The target is a DUF1990 family protein from Micrococcaceae.

Target sequence: MTVEALLVRSWRPLASSCRPWERRVLLGASAQLWNEASAALLNWEVKTRSGFKIDPQVPAVAGQQPVITIGAGLLRVVEPVAVMEVAEEEDWVGFSYRTLPGHPVQGVEAFILERVGQQVFLRVRSVTEPSDVPSWRRVFWLLIAAQWVTRWRYLRALKP

Starting minibinder sequence: RVVSEFPVRVNDVEVVFEIVEEDGERRAKATVEDKDGNRQTYTDPEEVATVAIVLAQAMGLEVD

Folding the sequences together gives this model.
Amino acid sequence: MTVEALLVRSWRPLASSCRPWERRVLLGASAQLWNEASAALLNWEVKTRSGFKIDPQVPAVAGQQPVITIGAGLLRVVEPVAVMEVAEEEDWVGFSYRTLPGHPVQGVEAFILERVGQQVFLRVRSVTEPSDVPSWRRVFWLLIAAQWVTRWRYLRALKP
Amino acid sequence: RVVSEFPVRVNDVEVVFEIVEEDGERRAKATVEDKDGNRQTYTDPEEVATVAIVLAQAMGLEVD
Repeated sequence: MTVEALLVRSWRPLASSCRPWERRVLLGASAQLWNEASAALLNWEVKTRSGFKIDPQVPAVAGQQPVITIGAGLLRVVEPVAVMEVAEEEDWVGFSYRTLPGHPVQGVEAFILERVGQQVFLRVRSVTEPSDVPSWRRVFWLLIAAQWVTRWRYLRALKP
Repeated sequence: RVVSEFPVRVNDVEVVFEIVEEDGERRAKATVEDKDGNRQTYTDPEEVATVAIVLAQAMGLEVD
């Protein structure tokens, strides 16, 4: 299976069988912000500030297989994942991970901190397999709303 | 009071989302109940959003 290269600077995902998504937001413009957000991003804090738990929560390293959990009282989902790539460059810091088999949703996700001049951006990329849930099912709109809320939480996560 | 409601069942847990109108303002809430009758109700928008996210992911496990 070919692994998507989500950490490339000019990303051109194939749209034939998967749903790509990418968004960038400005976080601010300082060297202190860059250093703090880079460390936070690599420590999974885009996810942990968005309601997820990472076990173990340590800085991302390629080949690591932590467990991502999200729960609301009696309802809980556990997702083992694998970190695929980690990049640490002067103006480009990030990592990507994929879901492991047996998960309800299959796909890959990347969180990238990007610096352009003095401006610091968070970039989120994802590629998910198309949903096989029919659009007429009563919960389809709930799933769309939940996805939108999750993405919004990611984009706000590292804002100071 | 209750403007709409969306009951959903995953495994042995029932989740009910409600849109409630009070004093002209609409609010969402979520109630989670297990098979033993234990019940939790969430009215904070962030917590309601978390319930929706967990339910959406859990329903992927229930879809054939």

All structures and outcomes here are computed predictions, and none has been confirmed by experiment.

The first mutant puts methionine in place of Glu46 and isoleucine in place of Val54, both in the binder's helix, and is predicted to bind more weakly than the starting design. Neither protein is placed reliably on the target, so contacts cannot explain the difference. The starting design remains the baseline.

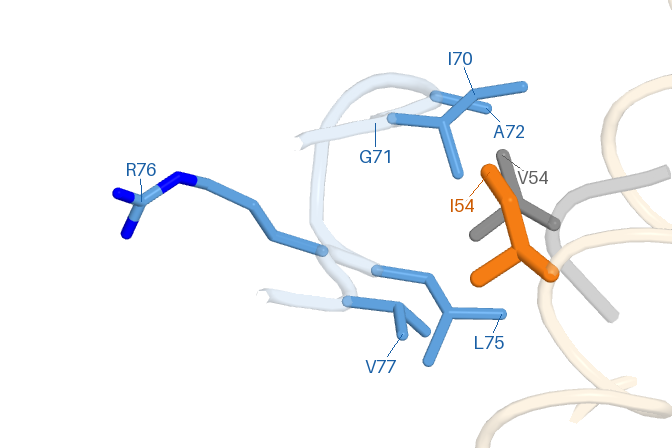
Isoleucine in place of Val54, with the old side chain gray, the new one orange and target residues, including Ile70, Leu75 and Val77, blue. These views use one predicted model apiece and draw its polar contacts as dashes; a bond that most other predictions lack is treated as absent in the text.

Tyrosine in place of Phe17, in the second strand, together with glutamate in place of Thr50, in the helix, comes out behind in the prediction. The binding geometry is still too uncertain to suggest a cause.

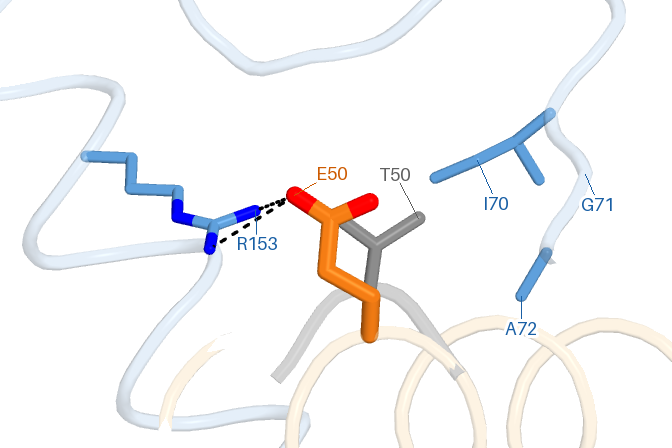
Glutamate in place of Thr50, with target Ile70, Gly71, Ala72 and Arg153.

Lysine in place of Gln57, in the helix, makes the design far more likely to bind, by the model. The complex now has a well-defined arrangement, with the lysine lying against target Phe52, Val77 and Glu79 and forming a salt bridge to the glutamate. Lysine probably suits this patch because its hydrocarbon stem covers nonpolar surface while its tip supplies a charge that glutamine lacks. This mutant becomes the baseline.

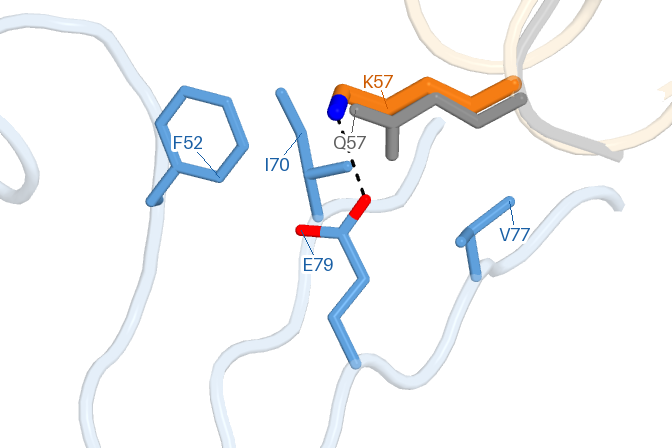
Lysine in place of Gln57, with target Phe52, Ile70, Val77 and Glu79.

A mutant with threonine in place of Ala58, in the helix, and glutamine in place of Leu61, in the terminal loop, is expected to be a much weaker binder and is discarded. Position 58 only grazes the target either way. Position 61, however, leaves the hydrophobic patch of target Val133, Val139 and Leu143 for Pro104, and binder Glu62 loses its salt bridge to target Arg19. Loss of the leucine is the likelier cause, though the substitutions are not separated.

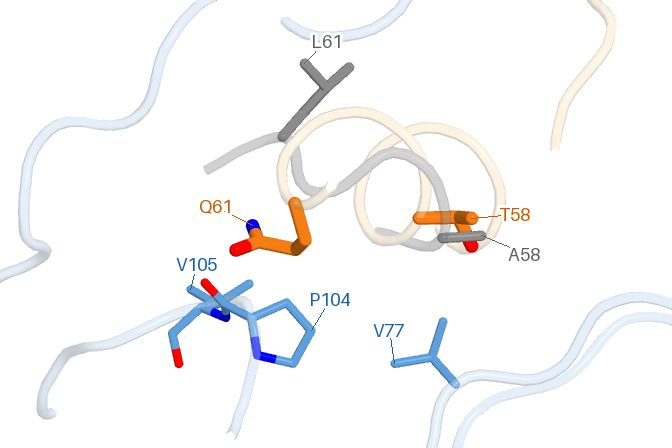
Glutamine in place of Leu61 and threonine in place of Ala58, with the old binder overlaid on the new pose beside target Val77, Pro104 and Val105.

Methionine in place of Pro7, in the first strand, is predicted to be neutral and is not kept. Proline just brushes target Arg138 and methionine finds no lasting partner, suggesting that this side chain contributes little.

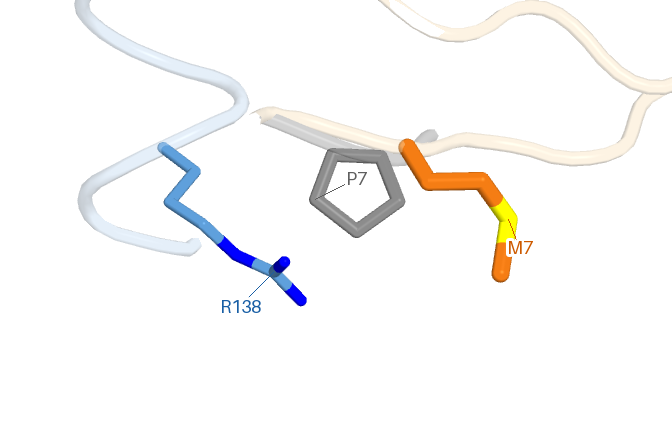
Methionine in place of Pro7, with target Arg138.

Alanine in place of Leu55, in the helix, and leucine in place of Asp64, at the chain's end, are together predicted to be beneficial. Asp64 makes hydrogen bonds and a salt bridge to target Arg151, but sits near the like charge of target Glu109. Leucine gives up the side-chain bonds and rests against target Gly107, Val108, Glu109 and Thr128, while its backbone bonds to Lys47 and Tyr154. Alanine keeps little of Leu55's contact with target Leu75 and Leu142. Relief of repulsion and new packing may outweigh these losses, but neither substitution is tested alone. Both enter the baseline.

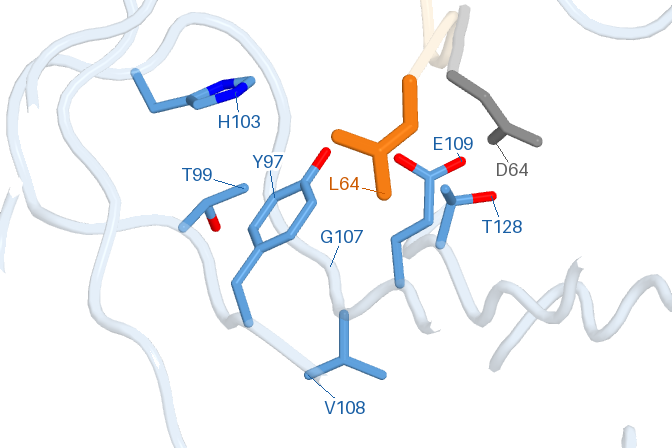
Leucine in place of Asp64, with target residues including Gly107, Val108, Glu109 and Thr128.

With glutamate in place of Gln40, in the fourth strand, and isoleucine in place of Ala52, in the helix, the design is predicted to bind more tightly. Position 40 trades a hydrogen bond to the backbone of target Leu74 for packing against that residue. Isoleucine reaches target Ala145 and Ala146, whose small side chains plausibly leave room that alanine cannot fill. Binder Phe17 and Ile53 also gain contact with target Trp141 and Val149, respectively. The credit belongs to the pair, and both are carried forward.

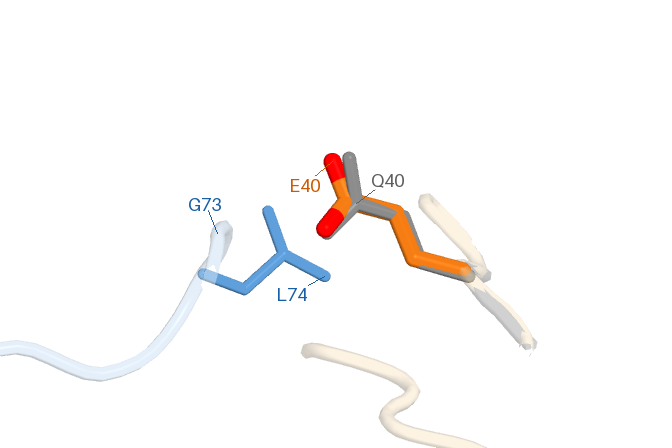
Glutamate in place of Gln40, with target Gly73 and Leu74.

Isoleucine in place of Val32 and asparagine in place of Glu33, both in the third strand, come out level in the prediction. Isoleucine adds target Ala72 to valine's contacts with Leu74 and Leu75, but binder positions 33, 38 and 40 lose touch with Leu74. Gains and losses may cancel, and the baseline stands.

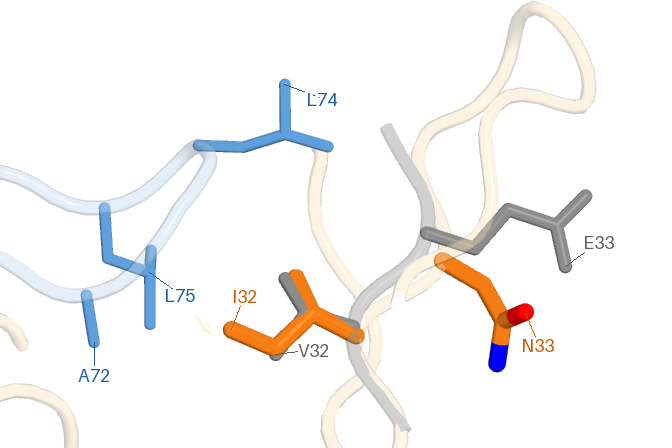
Isoleucine in place of Val32 and asparagine in place of Glu33, with target Ala72, Leu74 and Leu75.

Asparagine in place of Val54, combined with tyrosine in place of Leu61, is predicted to be strongly deleterious. Valine sits against target Ile70, Gly71 and Leu75. Asparagine bonds to the backbone there, but brings an amide among nonpolar side chains. Tyrosine bonds to the backbone of target Pro134 while losing leucine's contacts with Val139 and Leu142. The new hydrogen bonds apparently fail to repay the disturbed hydrophobic packing, although either substitution could be responsible. Neither is retained.

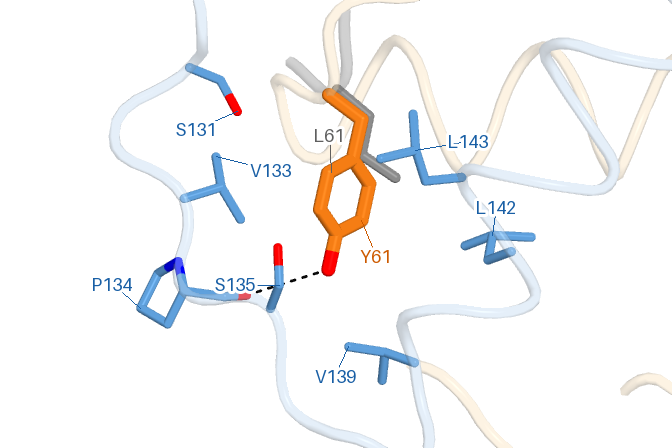
Tyrosine in place of Leu61, with target residues including Val133, Pro134, Val139, Leu142 and Leu143.

Phenylalanine in place of Tyr42, in the fourth strand, and glycine in place of Ala49, in the helix, leave the design about as likely to bind, by the model. Removing the hydroxyl costs a hydrogen bond to the backbone of target Gly73, but the ring now meets Ala72, perhaps in compensation. The baseline is unchanged.

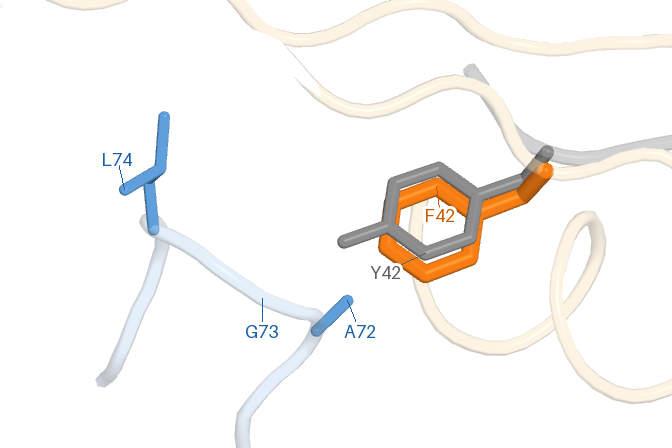
Phenylalanine in place of Tyr42, with target Ala72, Gly73 and Leu74.

Glycine in place of Ala49, on its own, is predicted to be neutral and is not adopted. Both residues only skim target Val149 and Arg153. This implies that the phenylalanine in the preceding mutant is also roughly neutral.

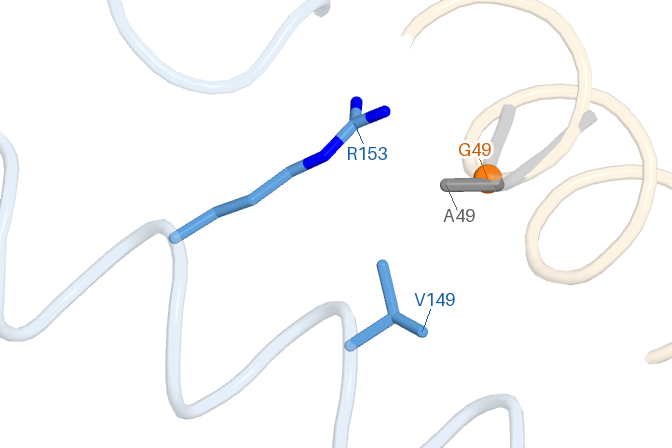
Glycine in place of Ala49, with target Val149 and Arg153.

Proline in place of Ala28, in the third strand, ties with the baseline in the prediction and is set aside. Neither residue engages the target steadily, and a lost contact between binder Val51 and target Ala72 carries no evident cost.

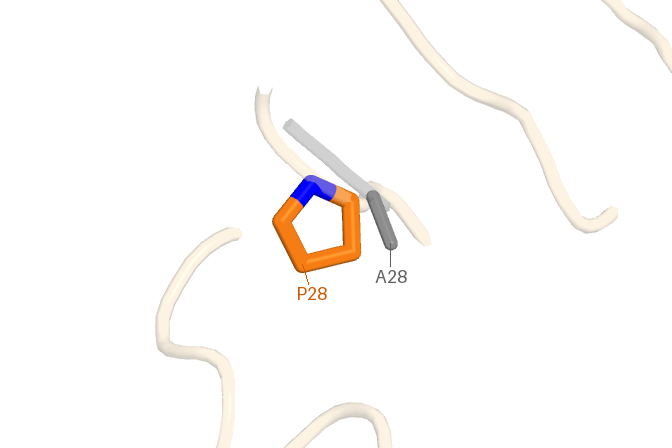
Proline in place of Ala28, with no target residue near enough to be drawn.

The mutant with proline in place of Glu62, in the terminal loop, is expected to bind about as well as the baseline, which stays. Glutamate's salt bridge to target Arg19 and its hydrogen bonds to Ser131 disappear, while packing against Thr128 and Leu143 and a backbone bond to Gln147 survive. The lost polar interactions may be worth little once competition with water is considered.

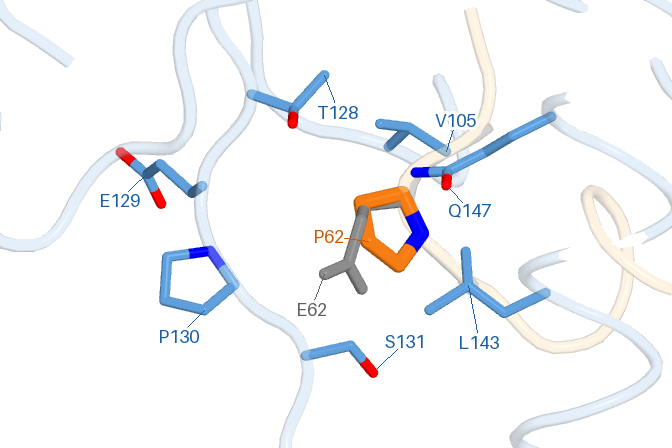
Proline in place of Glu62, with target residues including Thr128, Ser131, Leu143 and Gln147.

Valine in place of Ala58 is predicted to make no appreciable difference and is not kept. Alanine grazes target Val77, and the larger valine still only grazes Arg76 and Val77, consistent with a peripheral position.

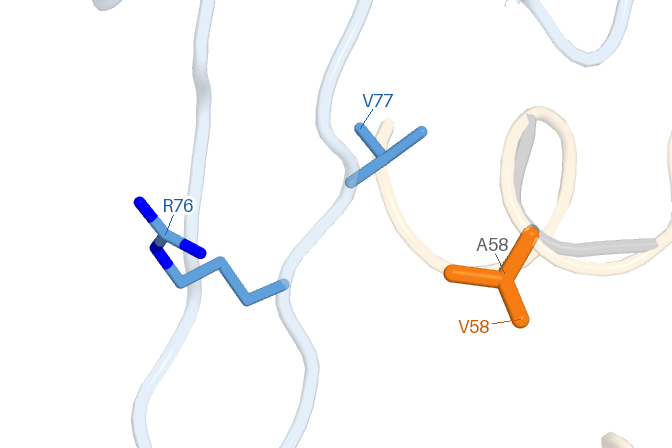
Valine in place of Ala58, with target Arg76 and Val77.

With alanine in place of Leu61, the design is predicted to bind more weakly. Of leucine's partners on the target, Val133, Val139, Leu142 and Leu143, alanine reaches only the last. Neighbouring binder residues gain contacts, evidently without making up the loss. This single substitution isolates the value of Leu61, which is retained, and suggests that the patch needs bulk as well as nonpolar character.

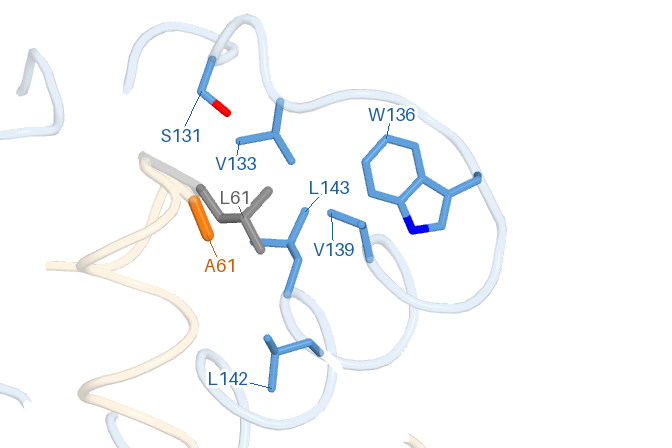
Alanine in place of Leu61, with target residues including Val133, Val139, Leu142 and Leu143.

Proline in place of Ala28, paired with threonine in place of Val54, comes out even in the prediction and is not adopted. Proline again has no steady partner. Threonine preserves valine's contacts with target Ile70, Gly71 and Leu75 and adds Arg76 and Val77, although binder Val8, Val13 and Val32 lose theirs. Some polarity thus seems tolerable at position 54, perhaps because threonine shares valine's branched shape.

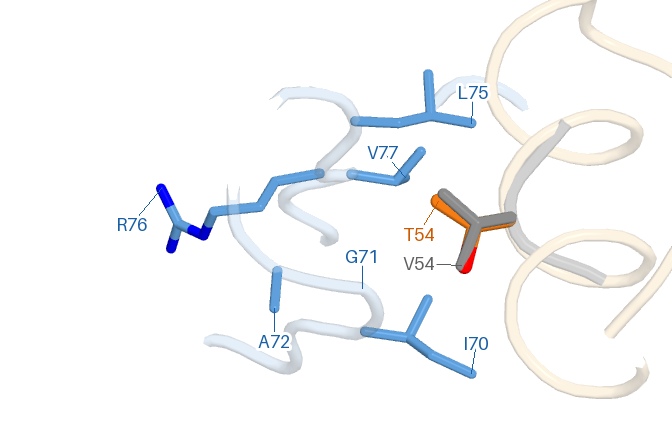
Threonine in place of Val54, with target residues including Ile70, Gly71, Leu75, Arg76 and Val77.

The best design overall is the seventh mutant, which carries Glu40, Ile52, Ala55, Lys57 and Leu64 and is expected to be a far stronger binder than the starting design.

Final sequence: RVVSEFPVRVNDVEVVFEIVEEDGERRAKATVEDKDGNRETYTDPEEVATVIIVAAKAMGLEVL

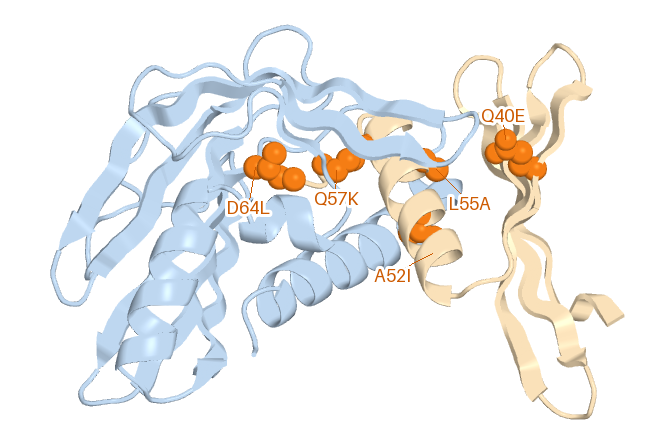
The whole final complex, with the target pale blue, the binder pale orange and the side chains that differ from the start as orange spheres.

Against this target, the predictions favor a largely hydrophobic interface with a well-placed positive charge. The clearest evidence supports lysine at binder position 57, paired with target Glu79, and leucine at 61, against target Val133, Val139, Leu142 and Leu143. Paired substitutions give less direct support to a larger nonpolar residue at 52, introduced with Glu40, and an uncharged, hydrophobic one at 64, introduced with Ala55. Position 54 accepts a small branched side chain, either valine or threonine. In the modelled complex, the binder's strands also cover target Leu74, Leu75, Trp141 and Leu142, and binder Glu46 pairs with target Arg153 and Arg156, though these contributions are not isolated.

The predictions argue against shrinking Leu61 and, less certainly, against glutamine or tyrosine there, asparagine at 54 and a negative charge beside target Glu109. The substitutions tried at binder positions 7, 28, 32, 33, 42, 49, 58 and 62 offer no predicted gain.